# Mutating a nanobody against a bacterial NUDIX hydrolase

The target was a bacterial NUDIX hydrolase: MKTRRHTSSGGVIYKAKEDGIQVVLISHYNQRGKLIWCLPKGSVEKGESLQETAIREVREETGVFGRVLEKIGQIQYWFYSKEEETKIFKTVHFYLLEYLRGDEKDHDSEVDEARWVALQEAMGMLTHSSERTIMEKATRYLTAVYGQKIPVPSVKVENILPNDTDNSSTI

The starting nanobody, numbered sequentially along its chain, was: QVQLAESGGGLVQPGGSLRLSCSASGGISITYVMGWYRQAPGKQRELVASIAGLSSPITNYADSVKGRFTISRDNVEKRVYLEMNNLKPEDTAVYYCNAFSVSDNYWGQGTQVTVSS

Predicted complex (target, then binder):
Amino acid sequence: MKTRRHTSSGGVIYKAKEDGIQVVLISHYNQRGKLIWCLPKGSVEKGESLQETAIREVREETGVFGRVLEKIGQIQYWFYSKEEETKIFKTVHFYLLEYLRGDEKDHDSEVDEARWVALQEAMGMLTHSSERTIMEKATRYLTAVYGQKIPVPSVKVENILPNDTDNSSTI
Amino acid sequence: QVQLAESGGGLVQPGGSLRLSCSASGGISITYVMGWYRQAPGKQRELVASIAGLSSPITNYADSVKGRFTISRDNVEKRVYLEMNNLKPEDTAVYYCNAFSVSDNYWGQGTQVTVSS
């Protein structure tokens, strides 16, 4: 069986308003015709950095423009491409982006809907558990910055003891 | 790798003042939220004050310290400070420096503050 590697980048784009923090999720129909909700992301193009890819893919898939603040983390999984008859090892890098401008109605045609959702609702909407882990990290950070009272995710980073393991390995 | 070191704790009388300092070694960026937590014996660790430097600095304070404590940050020296004024016996605790980002979280060793006659 043929195998290859594939690299994508995307993000959690947020805006902070008086009544809370919102993020953009996108939907599409999977191969079985089921509606799924996910984070905006896509393939790294030749000559593009991971950050440039994240900005471009967020803009294309959501219609909104943001600037990169920080890398959140990455996820990795195997998937089979029927078209290529190839097993693909996919790595997706995720960045935190601050909203600058744009309208979610301007998403591209391959996305069914781009929607601003409340930060606390995004976790329950995301179809894949690995993307929920990315959202948990973004949620914890954003609530700390803006002082929002949002429930702490069940998978939490230790913030109590000085004997934390090397934090560079937390992804 | 970031390491945090606190200083400035000690014994002080009620109504007195202390300045805590936390030095950071390694790559602290302006996106890190830096802050001070405290833990008294038999109590949970609680936020005292935090400072975030995203688009513009945002500070948060526990209600119990508002108006008495001031957090500040020196990005050149990579330090965060807690100015503590009008100290009360209930401020007695181990004070911990914290720095975290979306992906990283670091704690200092702690410095004891004791407010007693």

All structures, and all verdicts on whether a mutation helped, hurt or preserved binding, were computed rather than measured.

## 1. S101D

The S101D variant was predicted to bind far less strongly than the starting nanobody. S101, in CDR3, had made a hydrogen bond to E70, which lies on a strand of the target. The aspartate variant could not be placed on the target with any certainty, so there were no new contacts to inspect. The likeliest explanation was electrostatic: a hydroxyl can donate a hydrogen bond to glutamate, whereas a carboxylate in the same place would repel it. The starting sequence remained the working design.

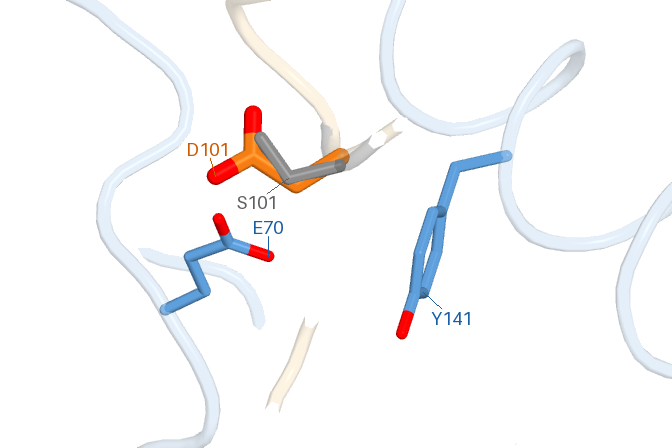
S101D laid onto the earlier design's pose, with the old side chain in gray, the new one in orange, and target residues E70 and Y141 in blue. Only one of the repeated predictions is pictured each time, with dashes for its possible hydrogen bonds; a bond that most other predictions lack is treated as absent in the text.

## 2. S101R

With S101R, recognition of the target was expected to deteriorate. The arginine lay against the target's E70 but did not reproduce the serine's hydrogen bond. The nanobody shifted, bringing its V33, L47 and F100 against the target's A144, I150 and R140, respectively, while its T31 lost a hydrogen bond to E70. Opposite charge was evidently not enough. The long side chain probably fitted poorly where serine had been, disturbing the polar contacts around the glutamate. Serine was retained.

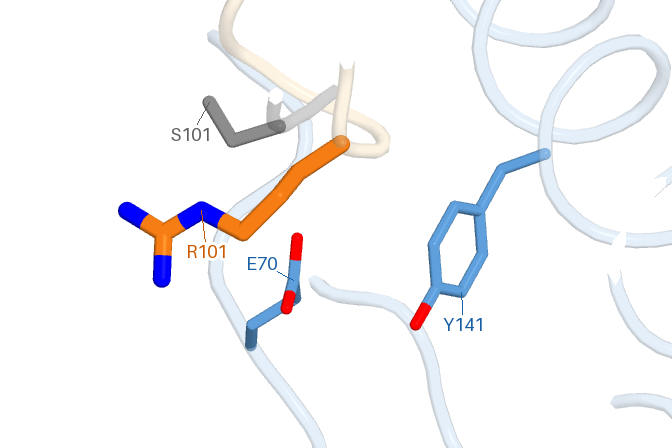
S101R beside target residues E70 and Y141.

## 3. S101P/S103G

The S101P/S103G mutant was modelled as binding far less avidly than the working design. Before the change, the binder's S101 had been hydrogen-bonded to the target's E70, and its CDR3 neighbour S103 had only grazed target residues E70, K71 and I72. Afterwards, no reliable binding mode emerged. Proline restricts the backbone and removes its amide hydrogen, while glycine loosens it, so either could have altered the shape of the loop. Their effects could not be separated, and both were dropped.

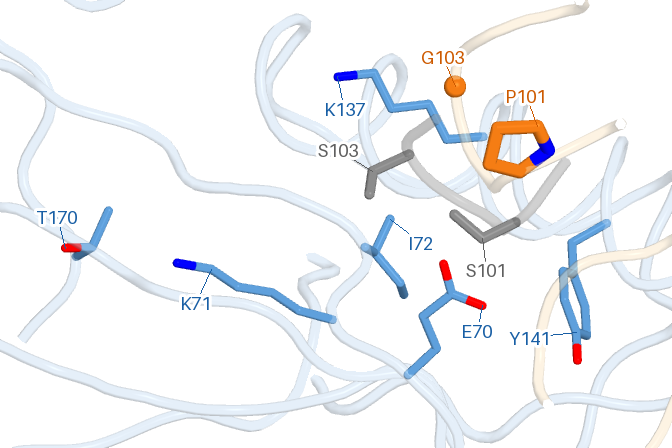
S101P/S103G with target residues E70, K71, I72, K137 and Y141.

## 4. S103T

With S103T included, the binder was predicted to track the working design closely. The pose moved, but threonine brushed the target's E70, K71 and I72 as lightly as serine had. This position seemed to sit at the rim of the interface, where an extra methyl group had little to gain or disturb. The mutation was not carried forward.

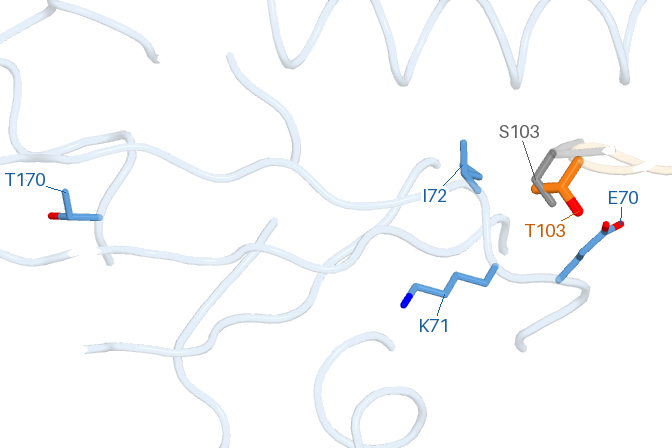
S103T near target residues E70, K71 and I72.

## 5. A52Q

The A52Q variant was computed to bind far less strongly. A52, in CDR2, had rested against V145 on a target helix, and with glutamine there the model found no convincing arrangement of the complex. A methyl group against a valine allows a close, nonpolar approach. Glutamine probably needed more room than was available and brought a polar amide to a hydrophobic surface. Alanine stayed.

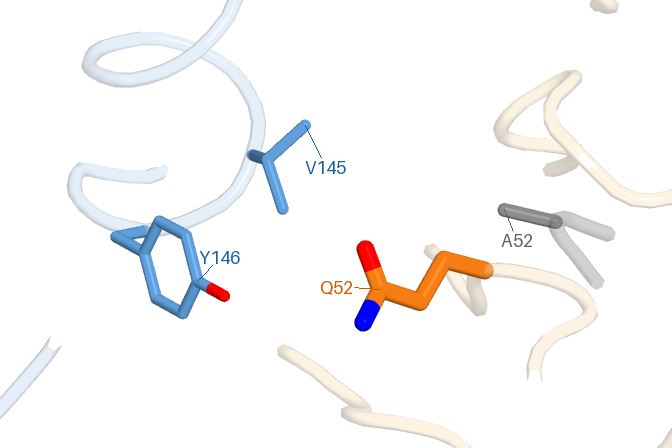
A52Q with target residues V145 and Y146.

## 6. L54W

Once L54W was made, predicted recognition of the target improved. The CDR2 leucine had touched V145 and Y146 on the target helix. Tryptophan gave up Y146 but kept V145, reached Y141 on the same helix and L69 on a target strand, and made a hydrogen bond to the target's E98.

The indole seemed well suited to this spot, with a broad face to span helix and strand and a ring NH to offer a carboxylate. The nanobody also shifted, and its S101 lost the hydrogen bond to the target's E70. That bond was therefore dispensable here, suggesting that the earlier losses involving position 101 owed more to what had been introduced than to the missing hydroxyl. The L54W variant became the working design.

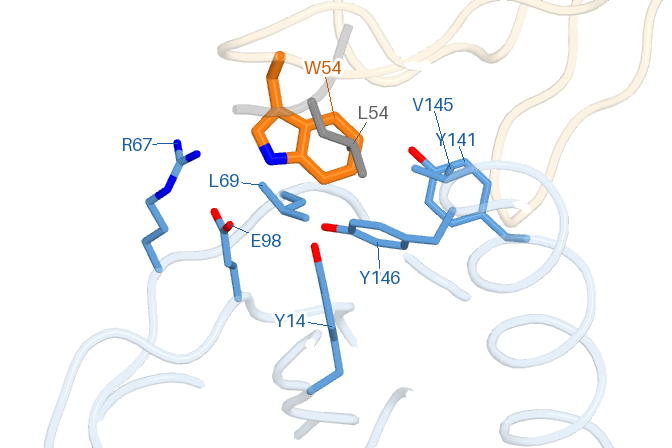
L54W among target residues Y14, R67, L69, E98, Y141, V145 and Y146.

## 7. F100L

The F100L mutant was expected to bind more avidly than the working design. In CDR3, phenylalanine had leaned on the target's Y141 and A144, whereas leucine only skimmed those residues and the neighbouring R140. The gains appeared in CDR1, where T31 now packed against the target's E70 and V33 against its A144. The rigid phenyl ring may have been propping the surfaces apart, so that a smaller hydrophobic side chain let another loop settle closer. F100L was carried forward with L54W.

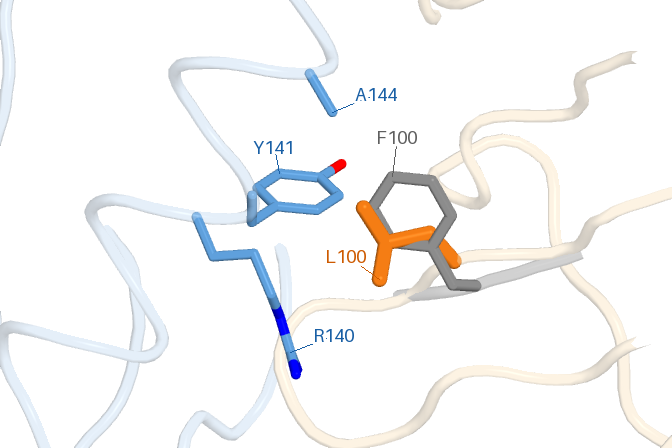
F100L facing target residues R140, Y141 and A144.

## 8. I30S/T31S

Carrying I30S/T31S, the binder was predicted to underperform the working design. Position 30 in CDR1 had no lasting contact with the target as either isoleucine or serine. At position 31, serine preserved the hydrogen bond to the target's E70 and the backbone hydrogen bond to its Y141, but lost threonine's packing against E70.

The pose shifted as well. The binder's N60 bonded to the backbone of target A144 and touched G147, and its L100 met target Y141. Against that, W54 lost its hydrogen bond to target E98, I58 left target V145, and V102 lost its backbone bond to target E70. The threonine methyl may have helped seat the loop, although I30 could equally have been supporting CDR1 from within. Neither mutation was kept.

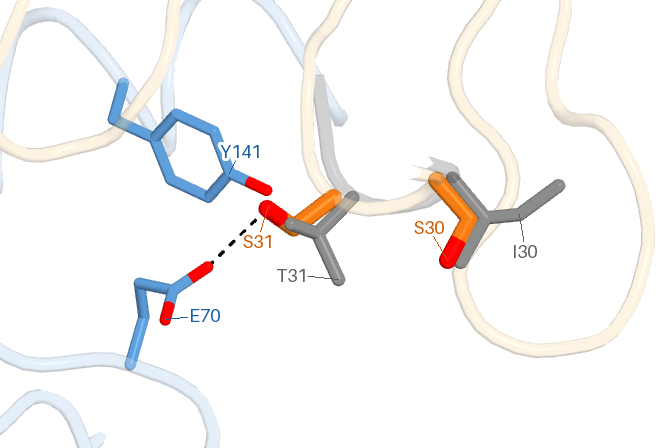
I30S/T31S with target residues E70 and Y141, the old binder laid onto the new pose.

## 9. S55T/N105S

The S55T/N105S variant was predicted to bind more strongly. In the starting complex, S55 in CDR2 had been hydrogen-bonded to the target's R67 and E98, but by this stage it had no persistent partner. Threonine made only glancing contact with R67. Position 105, in CDR3, had no regular contact with the target before or after.

These contacts did not explain the gain. A change in the preferred conformation of either loop was possible, but neither mutation could be credited alone. Both joined L54W and F100L in the working design.

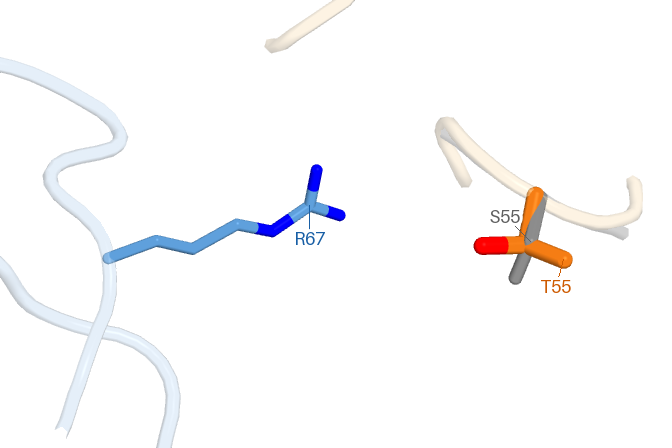
S55T near target residue R67, with the old binder laid onto the new pose.

## 10. S50Y

With S50Y, recognition of the target was expected to deteriorate sharply. S50, in CDR2, had scarcely reached the target's A144. Tyrosine packed against that alanine and made hydrogen bonds to the target backbone at A144 and G147, where the helix gives way to a loop. However, the nanobody moved, and its W54 and I58 lost their packing against the target's E98 and V145, respectively. The large ring probably acted as a wedge, gaining contacts of its own at the expense of the rest of CDR2. Serine was retained.

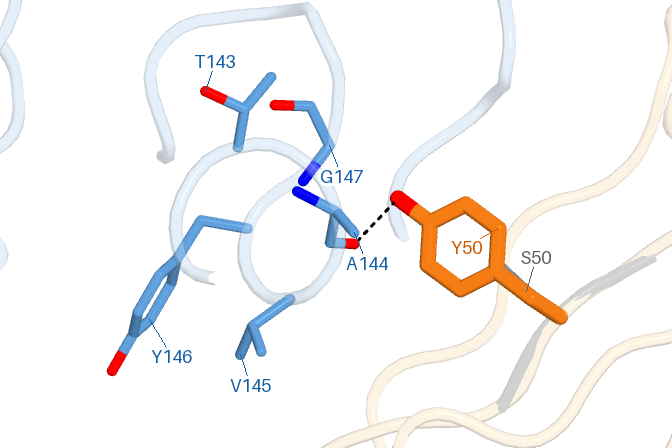
S50Y beside target residues T143 to G147, with the old binder laid onto the new pose.

## 11. V33T/I58Y

The V33T/I58Y mutant was modelled as binding far less avidly than the working design. V33, in CDR1, had covered Y141, A144 and V145 on the target helix. Threonine kept V145 and made a hydrogen bond to Y141, but gave up the other packing. In CDR2, I58 had contacted the target's V145 and Y146, whereas tyrosine held only Y146.

In the altered pose, the binder's T31 lost its hold on target E70 and Y141 and bonded to the backbone of target L69 instead. Its W54 gained packing against target R67 and a backbone hydrogen bond to target E98. Both mutations put polar groups against a largely hydrophobic helix face, a plausible cause of the loss, though this step could not apportion the blame. Both were discarded.

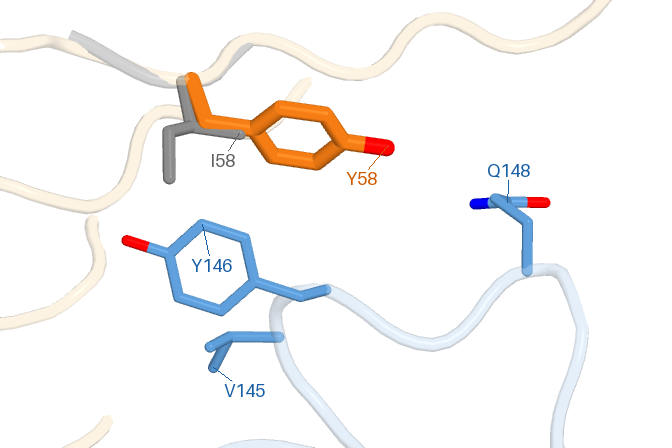
I58Y with target residues V145, Y146 and Q148, the old binder laid onto the new pose.

## 12. Y32K/I58F

With Y32K/I58F included, the binder was predicted to fall far short of the working design. Y32, in CDR1, had lain against the target's E70, but lysine made only slight contact with E70 and Y141 despite its positive charge. Phenylalanine at binder position 58 kept the target's Y146 and lost V145. As the pose shifted, the binder's T31 lost both its hydrogen bond and its packing with E70, and its W54 lost the hydrogen bond to target E98. Removing a ring from CDR1, adding one to CDR2, or both could have unseated the nanobody. The working design was unchanged.

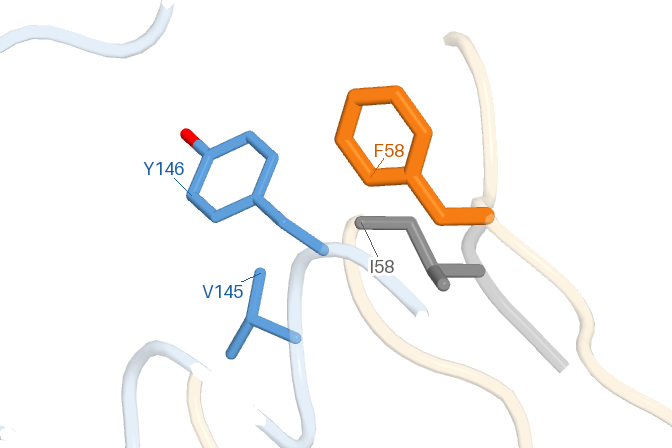
I58F against target residues V145 and Y146.

## 13. I58Y

The I58Y variant was computed to bind far less strongly. Tyrosine still contacted the target's V145 and Y146, as isoleucine had, but the nanobody moved and its W54 lost both packing and hydrogen bonding with target E98. New framework contacts, from Y37 to the target's V152 and P153 and from W107 to P153, evidently did not compensate.

I58Y was thus sufficient for a large predicted loss without V33T. Every variant with an aromatic residue at position 58 had fared badly, suggesting that the compact, branched isoleucine fitted the end of the helix in a way a flat ring could not. Isoleucine stayed.

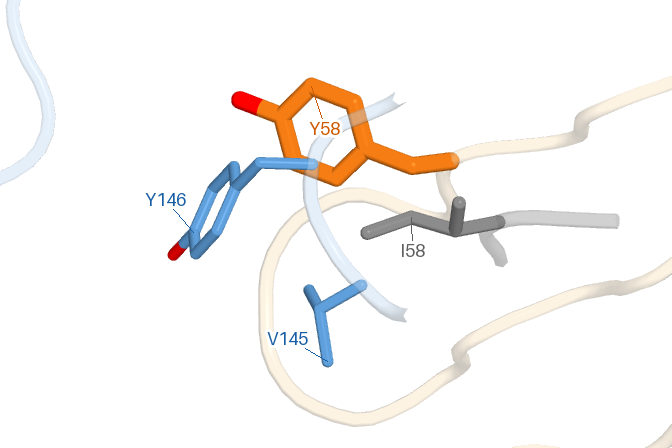
I58Y against target residues V145 and Y146.

## 14. T31V

Once T31V was made, predicted recognition of the target deteriorated greatly. The binder's T31 had packed against target L69 and E70 and made a hydrogen bond to E70. Valine retained only the backbone hydrogen bond to target Y141. Elsewhere, W54 lost its contacts with the target's E98, and V102 its backbone bond to the target's E70.

Valine is nearly the same shape as threonine, with a methyl replacing the hydroxyl, so the comparison pointed to that hydroxyl as an important partner for the glutamate. This agreed with the milder loss in step 8, where serine had preserved the bond. Threonine was retained.

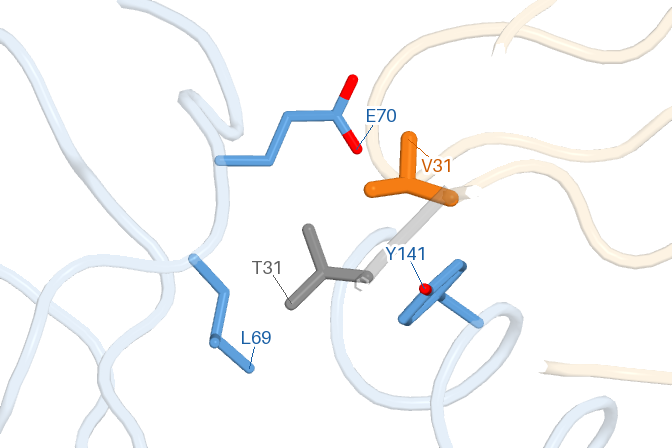
T31V with target residues L69, E70 and Y141.

## 15. W54L

The W54L mutant was expected to bind far less avidly than the working design. Tryptophan had packed against the target's L69, E98 and V145 and made a hydrogen bond to E98. The restored leucine found no stable contact, not even those it had made in the starting complex. The pose shifted, and the binder's V102 lost its backbone bond to target E70. The reversion supported the idea that the indole anchored CDR2 and helped position the whole nanobody. Tryptophan was kept.

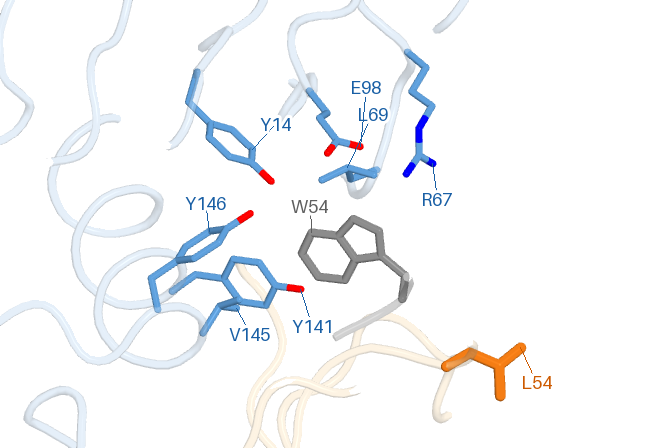
W54L among target residues Y14, R67, L69, E98, Y141, V145 and Y146.

## The final design and what the target wants

The best design was the one reached in step 9, L54W/S55T/F100L/N105S. It was predicted to bind far better than the starting nanobody, and its interface was modelled with confidence.

Its sequence was: QVQLAESGGGLVQPGGSLRLSCSASGGISITYVMGWYRQAPGKQRELVASIAGWTSPITNYADSVKGRFTISRDNVEKRVYLEMNNLKPEDTAVYYCNALSVSDSYWGQGTQVTVSS

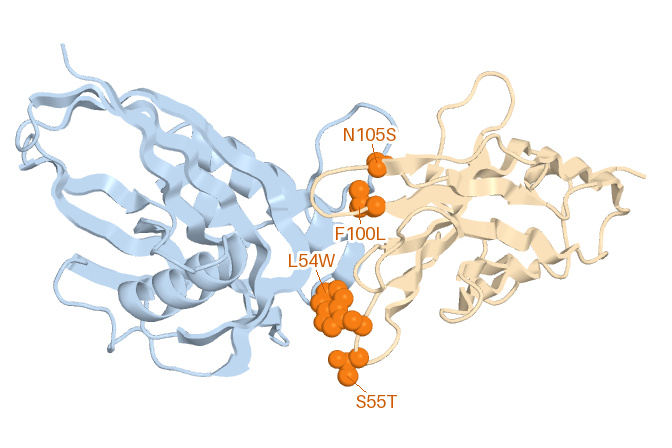
The whole final complex, with the target in pale blue, the binder in pale orange, and the side chains that differ from the start as orange spheres.

The predictions favored a binder that spans the target's helix face, from R140 to Y146, and the adjacent strands bearing E70 and E98. Along the helix, they preferred small or medium aliphatic side chains: the binder's V33 against Y141, A144 and V145, its A52 against V145, its I58 against V145 and Y146, and its L100 against R140. Added bulk paid off at binder position 54, where tryptophan bridged the target's L69 and V145 and made a hydrogen bond to E98.

Around the target's E70, the models favored neutral hydrogen-bond donors and close packing. The binder's T31 supplied both, along with a backbone bond to target Y141, and its Y32 lay against the glutamate. Its V102 added a backbone bond to E70 while packing against that residue and the target's I72, L96 and Y141. Binder position 103 accepted serine or threonine, and T55 and S105 were favored as a pair for reasons the contacts left open.

On the binder, the predictions argued against large side chains at positions 50 and 52, aromatic rings at 58, either charge at 101, and removal of the hydroxyl at 31 or the indole at 54. Extra contacts elsewhere did not make up for dislodging T31 from the target's E70 or W54 from its E98.